Student: How does a nanobody grip a surface where positive charges lie beside greasy patches? The target is ribonuclease P protein component 4, from the TACK group.

Target sequence: MKGKSEIRDLARQRIRWLFKLAYDETRKGNYGRARRYAELIIRVAEKGKIRVPRSIKRSICKNCRVILIPGLTARVRIRSEGSKGSHVIVTCTLCGWMKRYYIKAGIYEKKGEGVNKGSKA

Starting nanobody, numbered sequentially: QVQLVESGGGLVQAGGSLRLSCAASGYVFNFDLLGWYRQAPGKERELVAGIIIFFGFIYYADSVKGRFTISRDNAKNTVYLQMNSLKPEDTAVYYCAAFDLDDDRLNYWGQGTQVTVSS

Modelled complex:
Amino acid sequence: MKGKSEIRDLARQRIRWLFKLAYDETRKGNYGRARRYAELIIRVAEKGKIRVPRSIKRSICKNCRVILIPGLTARVRIRSEGSKGSHVIVTCTLCGWMKRYYIKAGIYEKKGEGVNKGSKA
Amino acid sequence: QVQLVESGGGLVQAGGSLRLSCAASGYVFNFDLLGWYRQAPGKERELVAGIIIFFGFIYYADSVKGRFTISRDNAKNTVYLQMNSLKPEDTAVYYCAAFDLDDDRLNYWGQGTQVTVSS
Repeated sequence: MKGKSEIRDLARQRIRWLFKLAYDETRKGNYGRARRYAELIIRVAEKGKIRVPRSIKRSICKNCRVILIPGLTARVRIRSEGSKGSHVIVTCTLCGWMKRYYIKAGIYEKKGEGVNKGSKA
Repeated sequence: QVQLVESGGGLVQAGGSLRLSCAASGYVFNFDLLGWYRQAPGKERELVAGIIIFFGFIYYADSVKGRFTISRDNAKNTVYLQMNSLKPEDTAVYYCAAFDLDDDRLNYWGQGTQVTVSS
């Protein structure tokens, strides 16, 4: 009988394996099969009571469930905005779903020296 | 807590090369983006090169494409910037940075390392 830790580890291994399969099917253009593997990832995580790894979760289109592969099924753009930071824009080329990631410049504002705290919450 | 420490900066003649290193304490490679920024006197800080980890996507600013190469060594928790064919306009303080794209409170910057390229 396996303990909870071993069950969670097995679920993580299955998720990584399913992601490889989904990735490979996406590269072959088999988007229906890729989406089925992506859906299985979600179910394995639920059954194993673990979270889908963040890197895998972000690589699955939230609208059409295809694997997002830059240059194939996803367009990735980075816009630098100087001291305000950068934007990463990921677009699914199959269904048009888009996600913007904001990267603050990480401007180190010294507290207590009168520096403006210009961040929005 | 994550600390980023840059090294490898210095004075170099135009056409020369430098390799910057960014050693991380803590588990930096859980972040979404690892990158190098630079800031020249009187100019805004700009992203020079970056790695979007979950995509394996590498970005370079147009001004450095073909001359600079970003890489990482997961075993050493280290990010590198190989800078070749250096020009005086590459003179700047270079910052290593690690970012969480969902939580800006987990954004970390190094202290910076000076790169000066003499003509």

Tutor: It has to cover nonpolar groups without stranding polar ones away from water. Every structure and binding effect here is predicted from computer models, not measured. Each variant is compared with the baseline, the best design so far.

Student: Does Phe57His, in CDR2, improve binding?

Tutor: No, predicted binding is worse. Phe57 rests against the target's Pro70 and Val76, whereas the histidine variant has no reliable pose. A polar ring probably suits that greasy patch poorly.

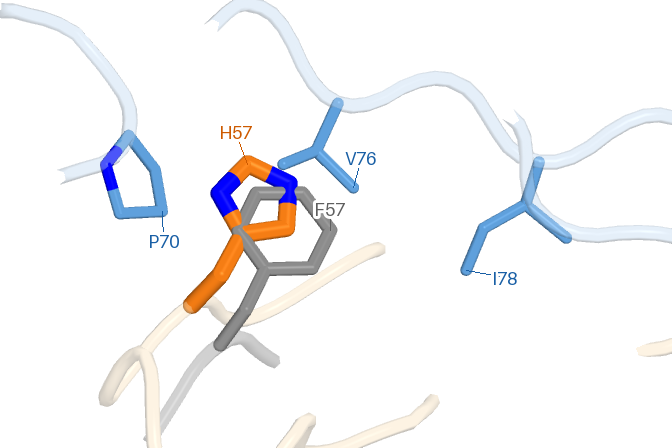
Phe57His near target Pro70, Val76 and Ile78, with the old side chain gray, the new orange and target residues blue. Each close-up shows one of several predicted models, with close polar atoms joined by dashes; only those that persist from model to model count as bonds in the text.

Student: True or false: Phe54His, also in CDR2, changes binding very little.

Tutor: False; predicted binding deteriorates sharply. Phe54 lies against the target's helical Ser55 and Arg58, and with histidine the model cannot place the binder confidently. The larger, less polar ring seems to matter.

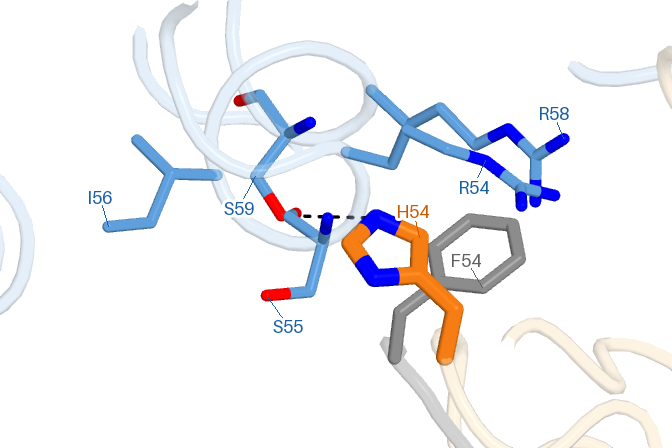
Phe54His near target Ser55, Arg58 and Ser59.

Student: Your verdict on Leu101Phe, in CDR3: tighter, looser or the same?

Tutor: Tighter, by prediction, so it enters the baseline. Leucine touches the target's Tyr101 and Ile103; phenylalanine also reaches Val88 and Arg58, plausibly filling the space better. The binder's Phe54 now meets target Tyr101 too, though its Tyr37 loses a hydrogen bond to target Ser86.

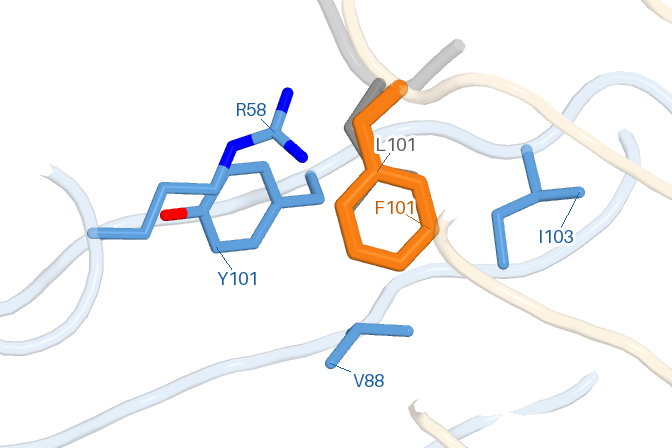
Leu101Phe with target Arg58, Val88, Tyr101 and Ile103.

Student: True or false: Asp104Pro, in CDR3, favors binding.

Tutor: False; predicted binding is about unchanged, so Asp104 stays. It only grazes the target's Ala121 in this baseline. Proline leans on target Tyr108 as the pose shifts, with no evident benefit.

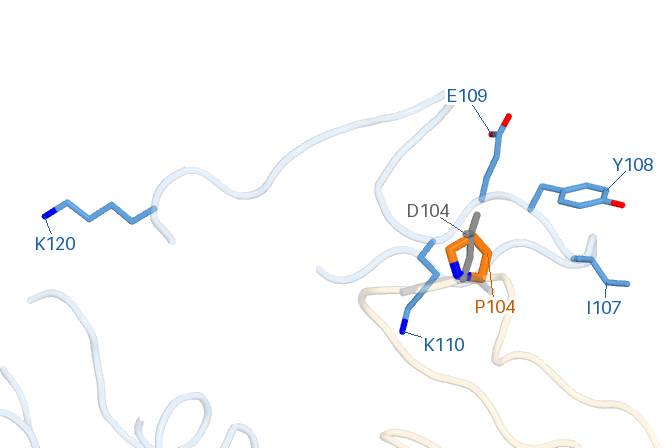
Asp104Pro near target Ile107, Tyr108 and Lys110.

Student: Evaluate Phe99Leu, in CDR3: better, worse or equivalent?

Tutor: Equivalent in the model, and not adopted. Either side chain covers the target's Ile103, so a ring seems unnecessary. The binder's Phe101 loses touch with target Arg58 at no apparent cost.

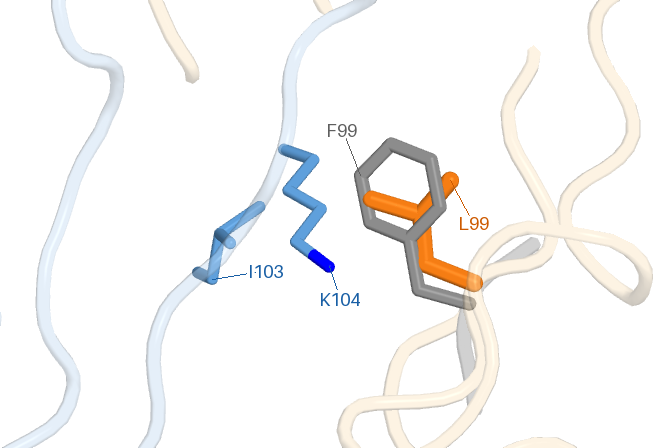
Phe99Leu beside target Ile103 and Lys104.

Student: Does Phe55Leu, in CDR2, improve binding?

Tutor: Yes, predicted binding improves, and the baseline takes it. Leucine keeps the target's Leu68, Pro70 and Val90 but gives up Val76. That loss doesn't explain a gain; perhaps a smaller, branched side chain fits more comfortably.

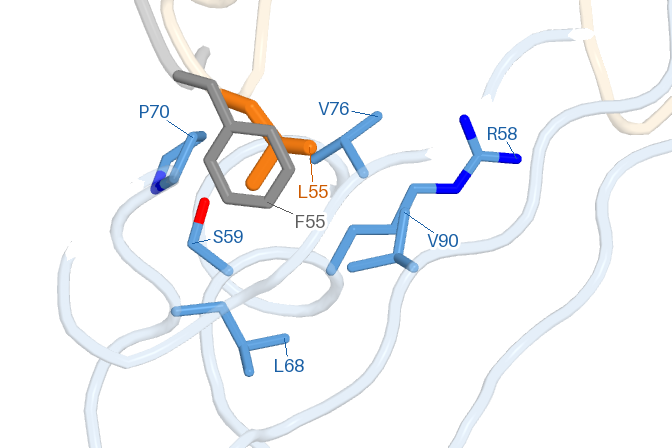
Phe55Leu among target Leu68, Pro70, Val76 and Val90.

Student: True or false: Tyr59Met/Asp102Gln, in CDR2 and CDR3, changes binding very little.

Tutor: False; predicted binding deteriorates. Methionine still meets the target's Ile78, but neutral glutamine loses aspartate's salt bridges to target Arg54 and Arg58, and the pose moves. The missing charge is a plausible cause, though neither substitution is isolated.

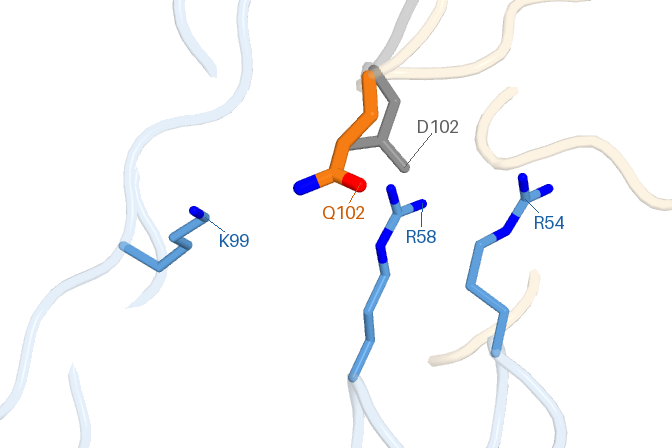
Asp102Gln near target Arg54, Arg58 and Lys99.

Student: Is Gly56Asp/Asp104Pro tighter, looser or the same?

Tutor: The same, as modelled, so neither is kept. CDR2 position 56 has no lasting target contact before or after. Asp104 lies against the target's Tyr108 in this baseline, while proline finds no stable partner in the shifted pose.

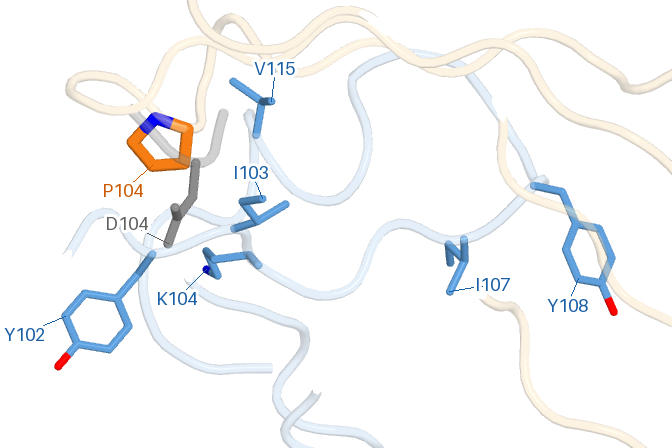
Asp104Pro near target Lys104, Ile107 and Tyr108.

Student: True or false: Asn30Gln, in CDR1, favors binding.

Tutor: False; no real effect is predicted, and Asn30 remains. Its backbone hydrogen bond to the target's Arg54 gives way to a glancing contact, while the binder's Trp109 picks up target Tyr108. The bond may be minor, or its loss offset.

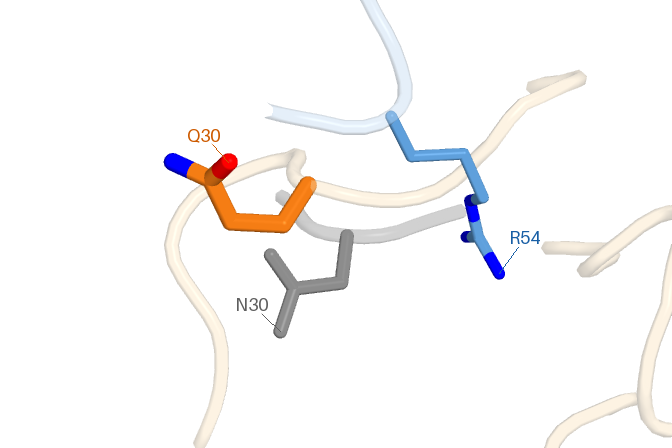
Asn30Gln beside target Arg54.

Student: How would you rate Phe54Asp/Phe57Val?

Tutor: A much worse binder, by prediction. Phe54 had covered the target's Ser55, Arg58 and Tyr101, and Phe57 its Pro70 and Val76; without both rings, no dependable pose emerges. The blame can't be divided, but an acid near arginines evidently doesn't rescue the pair.

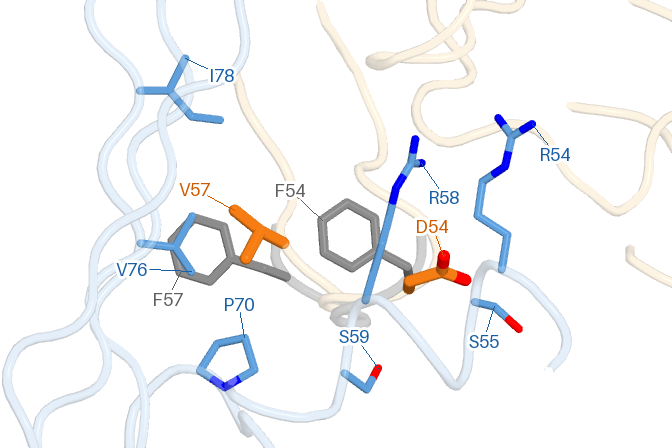
Phe54Asp/Phe57Val near target Ser55, Arg58, Pro70 and Val76.

Student: Does Asp104Gln improve binding?

Tutor: No, it's predicted to be roughly neutral, and the baseline stands. Contact moves from the target's Tyr108 to its Lys104. As with proline, the charge here appears dispensable.

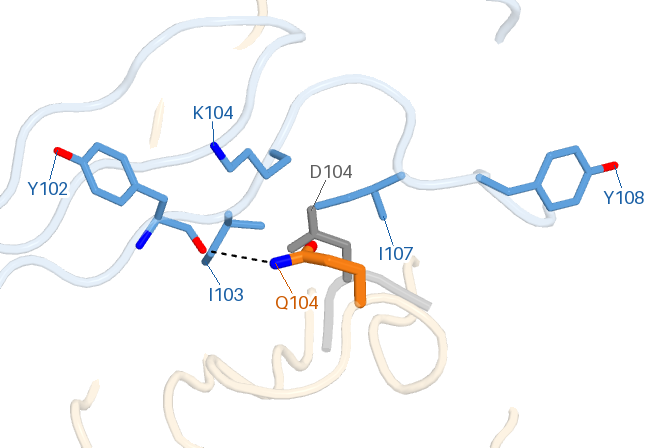
Asp104Gln near target Lys104 and Tyr108.

Student: True or false: Phe101Tyr/Asp104Trp changes binding very little.

Tutor: False; predicted binding falls steeply. The new tyrosine keeps the target's Tyr101 and Ile103, trading Arg58 for Val88 and Tyr102. Tryptophan, like aspartate, rests on target Tyr108. A hydroxyl among greasy groups could be costly, but so could tryptophan's bulk; this pair cannot tell us which.

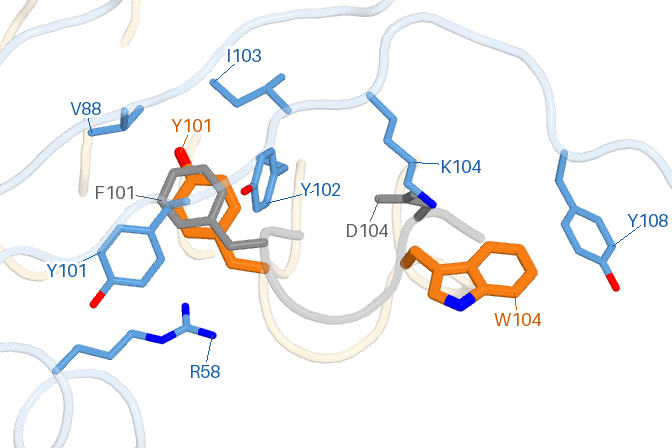
Phe101Tyr/Asp104Trp with target Val88, Tyr101, Ile103 and Tyr108.

Student: And your verdict on Phe99Leu/Asp100Glu, both in CDR3?

Tutor: Tighter in the prediction, and both join the baseline. Leu99 still covers the target's Ile103. Glu100 gives up aspartate's salt bridge to target Arg54 and only brushes Tyr102. The pose shifts, and the binder's Asp102 hydrogen-bonds to the backbone of target Tyr102, including backbone to backbone. Meanwhile, the binder's Asn30 and Asp102 release target Arg54, and its Leu33 leaves target Ile103.

Pairing with that strand may outweigh the losses. Phe99Leu alone was neutral on an earlier baseline, which hints at a role for glutamate, but Asp100Glu is never seen alone.

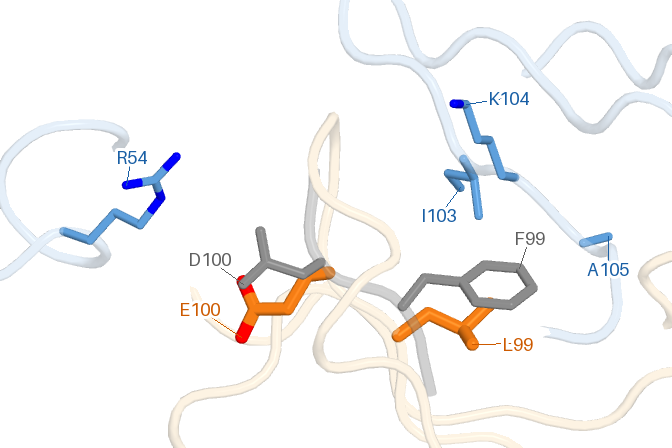
Phe99Leu/Asp100Glu near target Arg54, Ile103 and Lys104.

Student: True or false: Tyr108Phe, in the binder's CDR3, favors binding.

Tutor: False; predicted binding hardly moves, so tyrosine stays. Neither ring holds on to the target. The binder's Glu44 loses a hydrogen bond to the backbone of target Ser83, without apparent penalty.

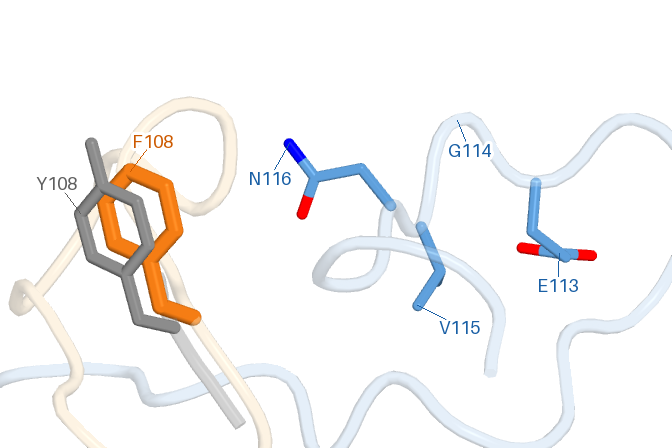
Tyr108Phe near target Gly114, Val115 and Asn116.

Student: Is Phe54Leu better, worse or equivalent?

Tutor: Far worse, as computed. Leucine still touches the target's Ser55 and Arg58, but loses Tyr101 and the backbone hydrogen bond to Ser59. Taken with histidine, this suggests the position needs a large, flat, nonpolar face.

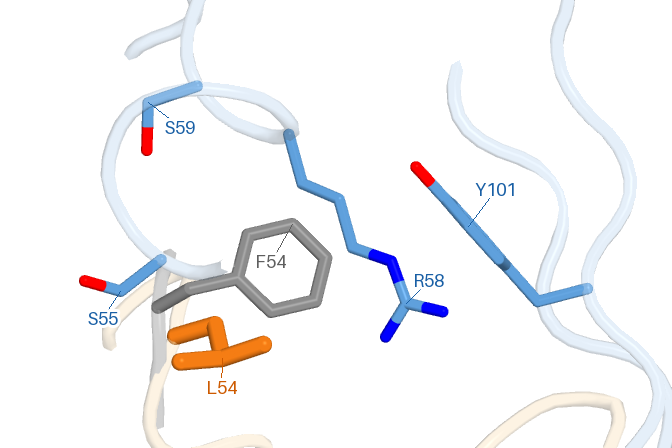
Phe54Leu with target Ser55, Arg58, Ser59 and Tyr101.

Student: Does Phe57Tyr improve binding?

Tutor: No, the prediction is about level, and Phe57 stays. Despite a shift in pose, tyrosine covers the same target residues, Pro70 and Val76. Unlike histidine, it retains the benzene ring, which is probably what counts.

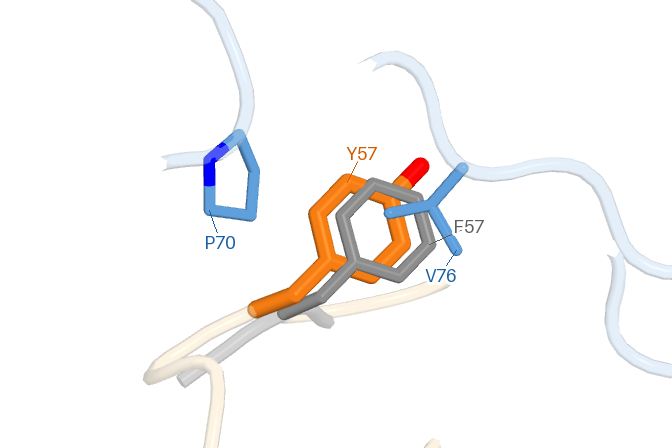
Phe57Tyr against target Pro70 and Val76.

Student: True or false: Leu55Tyr changes binding very little.

Tutor: False; predicted binding weakens. Tyrosine hydrogen-bonds to the backbone of target Arg58 and keeps Pro70 and Val90, but swaps Leu68 for Val76. The binder's Phe54 also loses its backbone bond to target Ser59. Both aromatic residues trail leucine here, suggesting that a ring fits awkwardly.

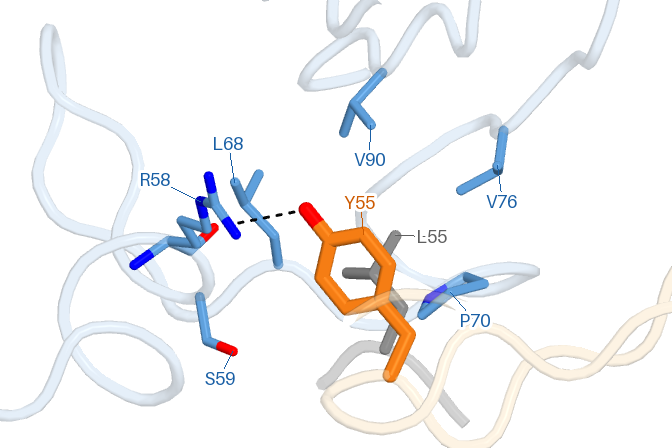
Leu55Tyr with target Arg58, Leu68, Pro70, Val76 and Val90.

Student: Which design comes out best?

Tutor: The one carrying Phe55Leu/Phe99Leu/Asp100Glu/Leu101Phe. It is predicted to bind far better than the start, with a confidently modelled interface.

Final sequence: QVQLVESGGGLVQAGGSLRLSCAASGYVFNFDLLGWYRQAPGKERELVAGIIIFLGFIYYADSVKGRFTISRDNAKNTVYLQMNSLKPEDTAVYYCAALEFDDDRLNYWGQGTQVTVSS

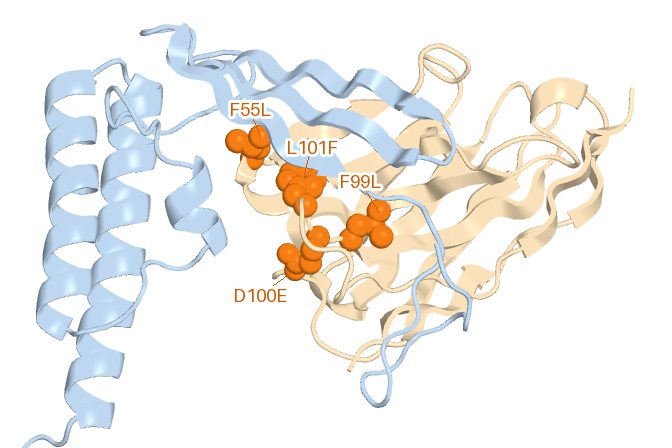
The whole final complex, with the target pale blue, the binder pale orange and side chains that differ from the start as orange spheres.

Student: So what does this target want from a binder?

Tutor: The predictions favor well-fitted nonpolar side chains. In CDR2, that means phenylalanine at 54 against the target's Ser55, Arg58 and Tyr101; leucine at 55 against its Leu68, Pro70 and Val90; and phenylalanine or tyrosine at 57 over its Pro70 and Val76.

In CDR3, they favor phenylalanine at 101 against target Val88, Tyr101 and Ile103, with Leu99 and Glu100 taken together. They also favor keeping the binder's Asp102, bonded to the target's backbone, and Tyr59, on target Ile78, though those two were only changed jointly. Binder positions 30, 56, 104 and 108 accept some substitutions without predicted gain.

The predictions argue against histidine or leucine at binder position 54, histidine at 57, a ring at 55, and the pairs Phe54Asp/Phe57Val, Tyr59Met/Asp102Gln and Phe101Tyr/Asp104Trp. Here, fit appears to matter more than simply adding bulk or another hydrogen bond.